Client: The target is a SEC-C motif-containing protein from Pseudoteredinibacter, possibly just one domain of it. Its sequence is: MSASNCYCQSQASFEDCCQPILAGQPAKTAEALMRSRYTAHVLANIDYLMATWQHSGGQESDTRQWVESHDWLGLQVLQCRKGGPNHQEGSVEFIAYYRPKGSQERLAHHELSDFVRINGKWFYVEGQTPKSAPKKTGRNDPCPCGSGKKFKRCCA

The starting design is a 65-residue minibinder: QLNESLLEGLSNEEAGRVLIVLVRRMRSRGEDPFKDEAEAREFMRKFGFTEEEFRRVWAEIDAGQ

Modelled complex:
């Protein structure tokens, strides 16, 4: 794939962002793992989603239905807490944009996801809809997705 | 709701890390899986945590308030 930006909408190419992680290179941060899991949604890589989930038992059928019944339209990372190279846990708050296949309705999935590091590797634990409003990026601020565009012209 | 099955198959070190994350998440939404420190100690003892392991995990949970 030679797309100019990764499916997760970071400023890096797929080959320099999610591809190595999907191929087995350990993610260095919780955010990197989260972005690779978003890209796995785009690519319908269910095995990767199960393998990177700390407790995925019983989740495969529902996950497959969720991933495969929707088109994945974009990702906006809002905030990270911990989850760095020297941390053992972290969280990532994000919005994933999606659409049911066959529909023009654009929907947003807002999640605060938790991650833990087990034997040097990051794993997804669980997520929830945040109780507070997401931290707002100003319309004229750089978009947090890393596109280089203003928020109003990108993820707004 | 803290589900004991989320800890199945983990070493004590791994279970401790998951537990810290889950308890902090529950507290962030106004819930607490344990009435007090003694209840948490007993829960973790049943999973085979030593007292030292409990204290380490609890300090992390407590410090995250």
């Amino acid at each position: 794939m030679s797309a100019s930006n990764c499916y997760c909408q970071s400023q890096a190419s797929f080959e320099d962002c999610c591809q190595p992680i999907l191929a087995g290179q350990p993610a260095k941060t919780a955010e990197a793992l989260m972005r690779s899991r978003y890209t796995a949604h785009v690519l319908a890589n269910i095995d990767y989603l199960m393998a990177t989930w700390q407790h995925s038992g019983g989740q495969e059928s529902d996950t497959r239905q969720w991933v495969e019944s929707h088109d994945w339209l974009g990702l906006q990372v809002l905030q990270c807490r911990k989850g760095g190279p020297n941390h053992q846990e972290g969280s990532v708050e994000f919005i994933a944009y999606y659409r049911p296949k066959g529909s023009q309705e654009r929907l947003a999935h807002h999640e605060l996801s938790d991650f833990v590091r087990i034997n040097g590797k990051w794993f997804y634990v669980e997520g929830q809809t945040p109780k507070s409003a997401p931290k707002k990026t100003g319309r004229n601020d750089p978009c947090p997705c890393g596109s280089g565009k203003k928020f109003k012209r990108c993820c707004a | 709701q803290l589900n004991e099955s989320l800890l199945e198959g983990l070493s004590n070190e791994e279970a401790g890390r998951v537990l810290i994350v889950l308890v902090r998440r529950m507290r962030s939404r106004g819930e607490d899986p344990f009435k007090d420190e003694a209840e948490a100690r007993e829960f973790m003892r049943k999973f085979g945590f030593t007292e030292e392991e409990f204290r380490r995990v609890w300090a992390e949970i407590d410090a995250g308030q």

Where does it sit?

Consultant: Its first helix lies across target strands carrying E89, L112, D114, V116, I118, V125, E126 and Q128, while its N-terminal loop meets the target's Q54 and H55. All structures and outcomes here are computed, and none has been checked by experiment. Each step is compared with the template, meaning the best design so far.

Client: Binder R17, in the first helix, hydrogen-bonds to the backbone of target R117. Rate R17→K as positive, negative or null for predicted affinity.

Consultant: Strongly negative, most likely. The binder no longer settles into a reliable position. Lysine keeps the charge, so arginine's longer reach or its broad hydrogen-bonding tip may be what matters.

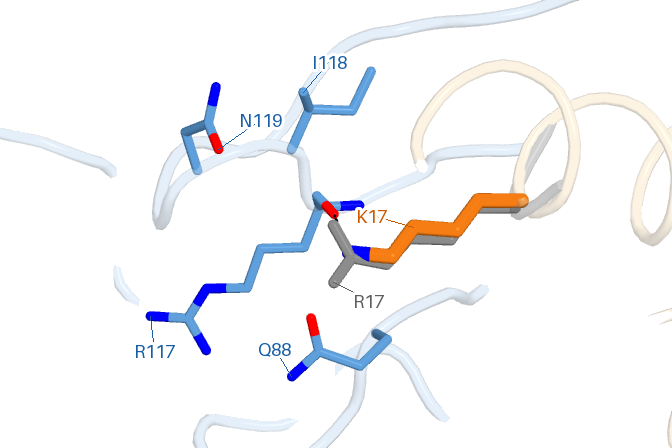
R17→K near target Q88, R117 and I118, with the old side chain gray, the new one orange and target residues blue. Each close-up shows one of several predicted models, with close polar atoms joined by dashes; the description keeps to bonds found in a majority of the models.

Client: What's the verdict on R17→Q, at that same contact with the R117 backbone?

Consultant: Unfavourable, with much weaker predicted binding and no dependable docking. Glutamine can donate hydrogen bonds, but it is neutral and probably too short to stand in for arginine.

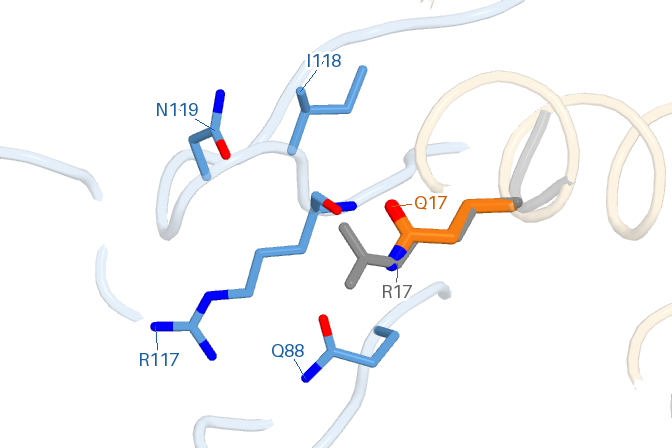
R17→Q beside target Q88, R117, I118 and N119.

Client: Binder V18, next along the helix, rests against target Q54. Does V18→S reduce affinity?

Consultant: Yes, predicted affinity falls sharply, and the arrangement becomes uncertain. Serine is smaller and polar, so it presumably gives up the nonpolar contact valine provides.

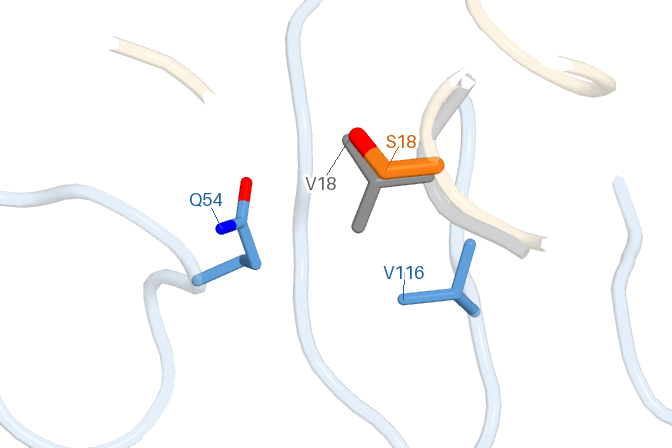
V18→S with target Q54 and V116.

Client: Binder E14, early in the helix, leans on target I118. Rate E14→L.

Consultant: Very negative in the prediction, with no trustworthy complex. A hydrophobic residue looks a natural partner for isoleucine, but the acid may be contributing something leucine cannot.

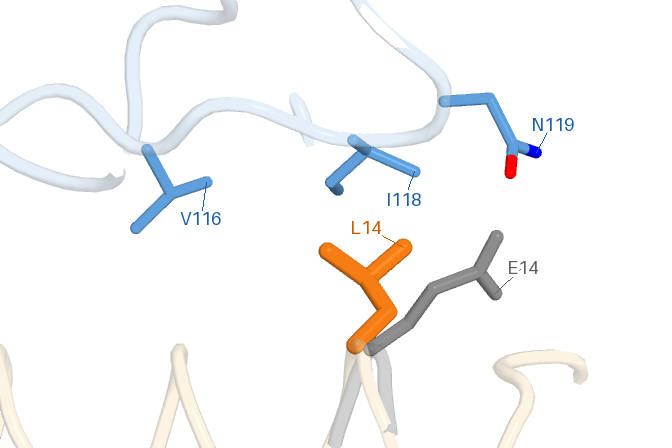
E14→L near target V116, I118 and N119.

Client: And the verdict on E14→I, against the same I118?

Consultant: Unfavourable: modelled binding is far weaker, and again the binder's placement is unclear. Two differently shaped hydrophobic side chains fare alike, which suggests the lost carboxylate is the issue.

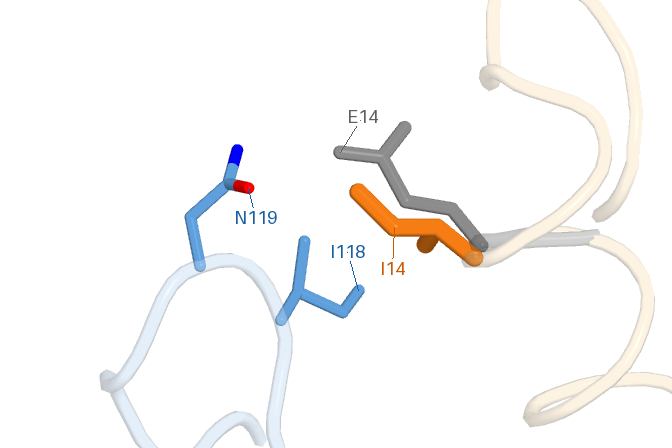
E14→I next to target I118 and N119.

Client: Further along the helix, binder R25 forms a salt bridge with target D114 and lies against L112 and Q128. Does R25→K reduce affinity?

Consultant: Yes, the predicted drop is large, and no convincing bound structure emerges. Lysine could pair with aspartate in principle. Arginine's flat guanidinium group is probably better at doing so while also covering the neighbouring residues.

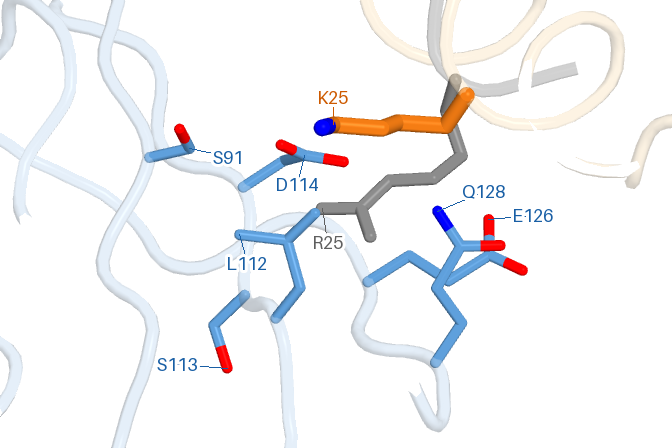
R25→K among target L112, D114, E126 and Q128.

Client: Binder R45, in the second helix, has no consistent contact with the target. Rate R45→K.

Consultant: Negative, most likely, though less severely. The predicted docking becomes unreliable, which the interface contacts don't explain.

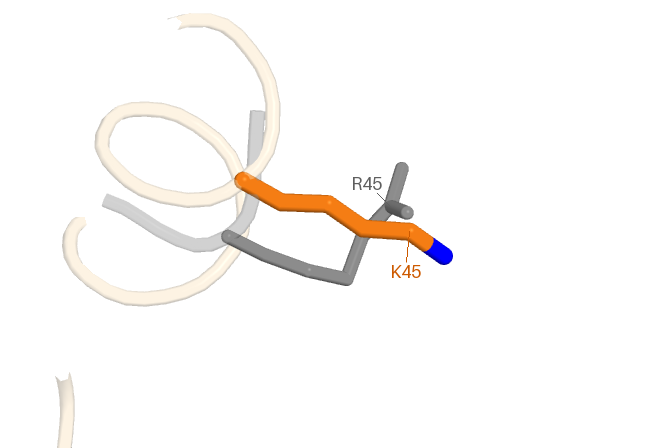
R45→K, with no target residue close enough to be drawn.

Client: Binder L10, in the loop before the first helix, only grazes target Q54. What's the verdict on L10→D?

Consultant: Unfavourable, with far weaker computed binding and no settled position. So light a contact hardly accounts for that. Perhaps leucine helps hold the loop against the binder's own helix.

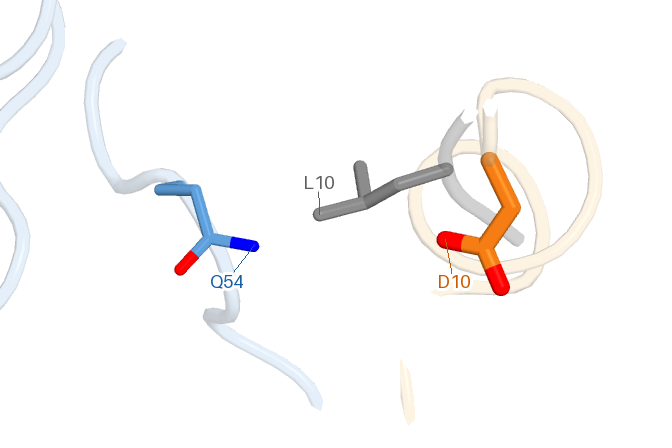
L10→D near target Q54.

Client: Back to binder R17 and its hydrogen bond to the R117 backbone. Does R17→M reduce affinity?

Consultant: Yes, predicted affinity decreases, though less than with lysine or glutamine, and the docking is still doubtful. Methionine offers a long chain but no hydrogen-bond donor. Charge, polarity or length alone seems unable to replace arginine.

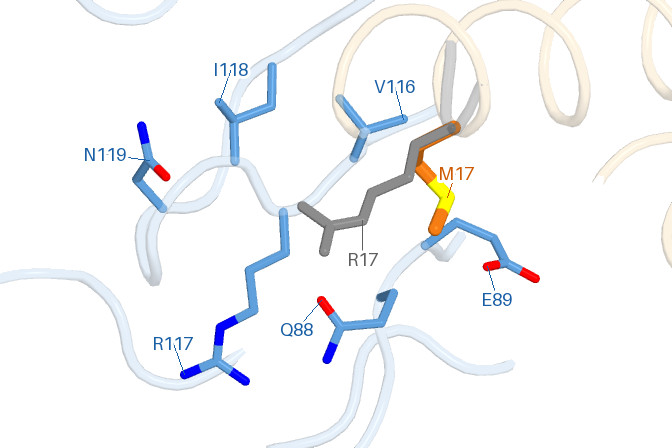
R17→M with target Q88, V116, R117 and I118.

Client: Rate L10→R, at the loop position that brushes target Q54.

Consultant: Strongly negative, most likely, leaving no well-defined complex. Both charges fare badly here, so the position appears to want a nonpolar residue.

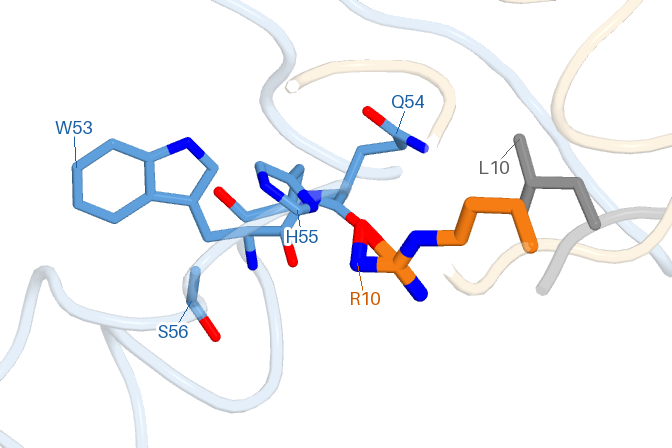
L10→R beside target W53, Q54, H55 and S56.

Client: Binder V21, mid-helix, nestles against target E89, D114 and V116. What's the verdict on V21→H?

Consultant: Unfavourable: binding is expected to be much weaker, and the binder finds no reliable seat. A polar ring may be a poor fit where a compact valine lets the helix lie close to the strands.

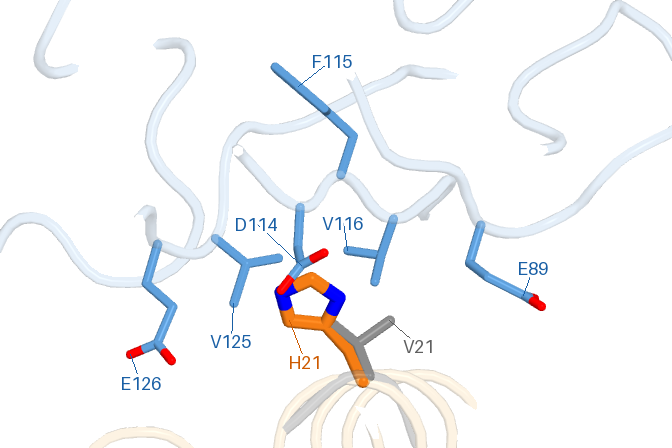
V21→H facing target E89, D114, V116 and V125.

Client: Does R25→M reduce affinity, at the residue that pairs with target D114 and touches L112 and Q128?

Consultant: Yes, modelled affinity goes down, less steeply than with lysine, and the pose is uncertain. Methionine cannot form the salt bridge, though it might retain some nonpolar contact. Arginine seems to supply both.

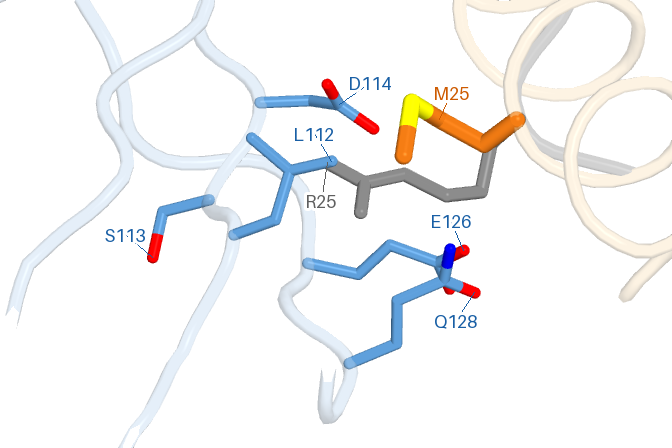
R25→M near target L112, D114 and Q128.

Client: Rate E14→D, where the binder's glutamate meets target I118.

Consultant: Positive, most likely, and this design becomes the template. D14 still touches I118. Binder R17 gains contact with target Q88, and binder V18 with target V116, although binder R24 comes near the like-charged target R81. The shorter acid may let the helix seat better while keeping the carboxylate that leucine and isoleucine lack.

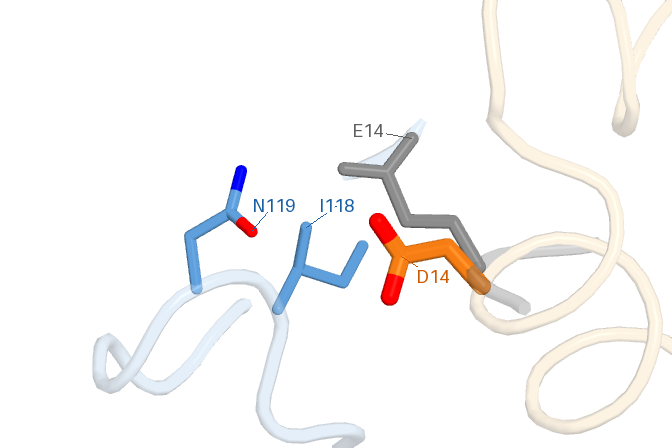
E14→D beside target I118 and N119.

Client: Binder L22, in the first helix, lies against target V125 and E126. What's the verdict on L22→R?

Consultant: Favourable: predicted binding improves greatly, so the template now carries E14→D + L22→R. R22 keeps the contact with V125, forms a salt bridge with E126 and hydrogen-bonds to target Q54. Its stem apparently does leucine's job while its tip engages polar groups leucine could not. Elsewhere, binder L10 now reaches target I118, and binder R24 is no longer close to target R81.

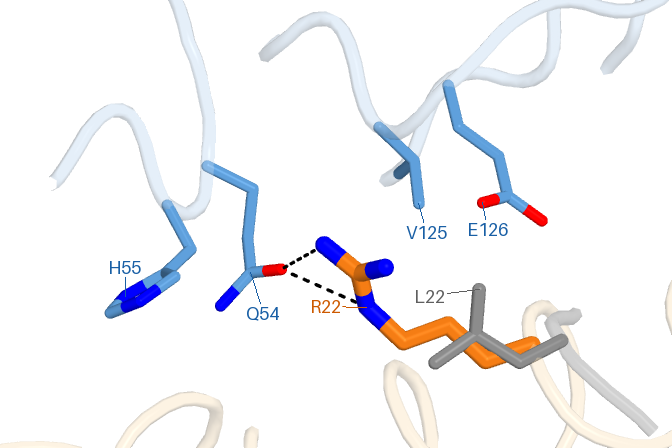
L22→R with target Q54, H55, V125 and E126.

Client: Binder S5, in the N-terminal loop, makes a backbone hydrogen bond to target H55. Does S5→A reduce affinity?

Consultant: No, predicted affinity seems steady, and the template keeps serine. A5 makes the same bond, which suggests the hydroxyl adds little.

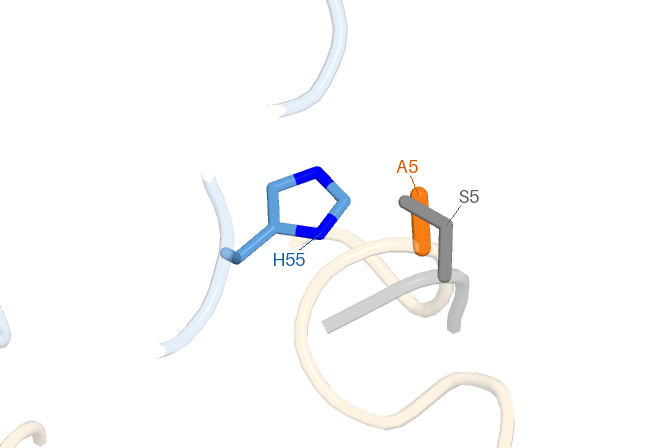
S5→A next to target H55.

Client: In this template, binder V21 touches target E89, D114 and V125. Rate V21→N.

Consultant: Heavily negative by prediction, with no credible docking. Asparagine is much closer to valine in size than histidine is, so bulk alone is an unlikely explanation. The spot seems to prefer a nonpolar side chain despite the acids around it.

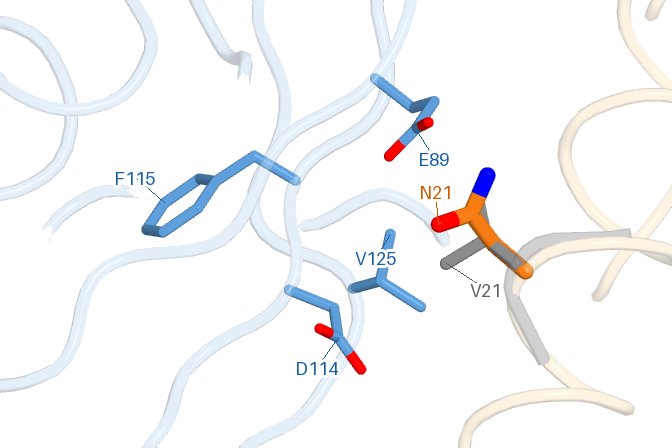
V21→N facing target E89, D114 and V125.

Client: Binder N3, near the N-terminus, makes no lasting contact with the target. What's the verdict on N3→D?

Consultant: Neutral. Computed binding is about the same, and the template stands. D3 stays out of the interface too, so the added charge probably has little to act on.

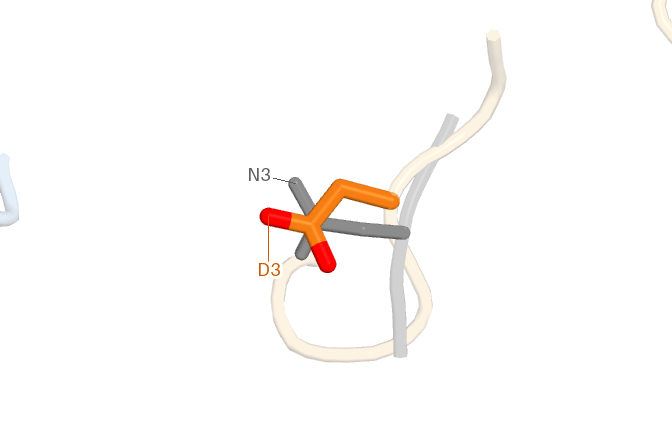
N3→D, with no target residue near enough to be shown.

Client: Binder R22 pairs with target E126, hydrogen-bonds to Q54 and touches V125. Does R22→M reduce affinity?

Consultant: Yes, predicted affinity drops a long way. M22 merely rests against E126, without the salt bridge, the hydrogen bond or the V125 contact, and binder V21 loses touch with V125 as well. Like leucine, methionine lacks a charged, hydrogen-bonding tip, which is probably what this position rewards.

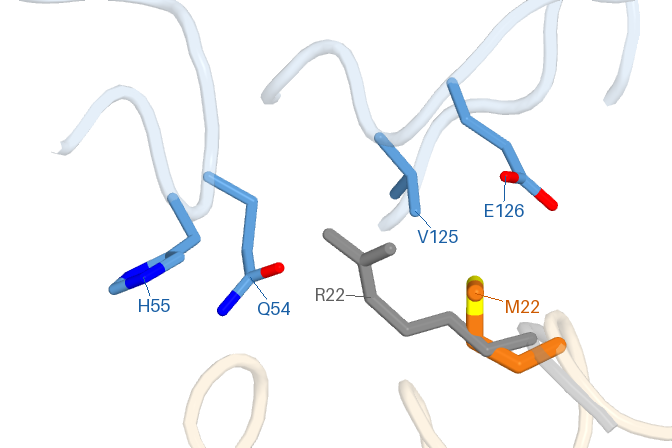
R22→M with target Q54, H55, V125 and E126.

Client: Which design comes out best overall?

Consultant: The one with E14→D + L22→R. It is predicted to bind far better than the start, with a confidently modelled interface. Its sequence is: QLNESLLEGLSNEDAGRVLIVRVRRMRSRGEDPFKDEAEAREFMRKFGFTEEEFRRVWAEIDAGQ

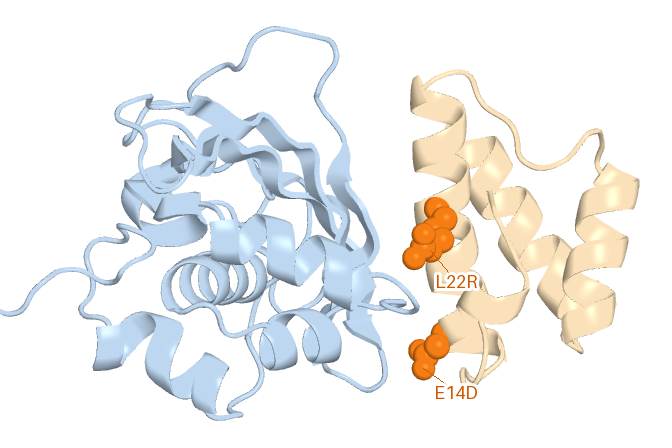
The whole final complex, target pale blue and binder pale orange, with the side chains that differ from the start as orange spheres.

Client: So what does this target want from a binder?

Consultant: The predictions favour a helix that presents arginines to the acidic residues of the strands. Binder R22 pairs with target E126 and reaches Q54, while binder R25 pairs with D114. Binder R29, never varied, also engages E126 and Q128. Arginine is preferred at binder position 17 too, although in the final model it lies against target Q88 and its hydrogen bond to R117 is no longer seen.

Among those arginines, the predictions favour compact nonpolar residues: binder V18 against target Q54 and V116, and binder V21 against E89, D114 and V125. Near target I118, they favour leucine at binder position 10 and a short acid at 14. The N-terminal loop holds target Q54 and H55 largely through backbone bonds, and the changes tried at binder positions 3 and 5 make little difference.

The changes to avoid, on these predictions, are lysine or methionine in place of the tested interface arginines, polar residues at 18 or 21, a charge at 10 and a hydrophobic residue at 14. Even away from the target a conservative swap can cost predicted binding, as it does at binder R45.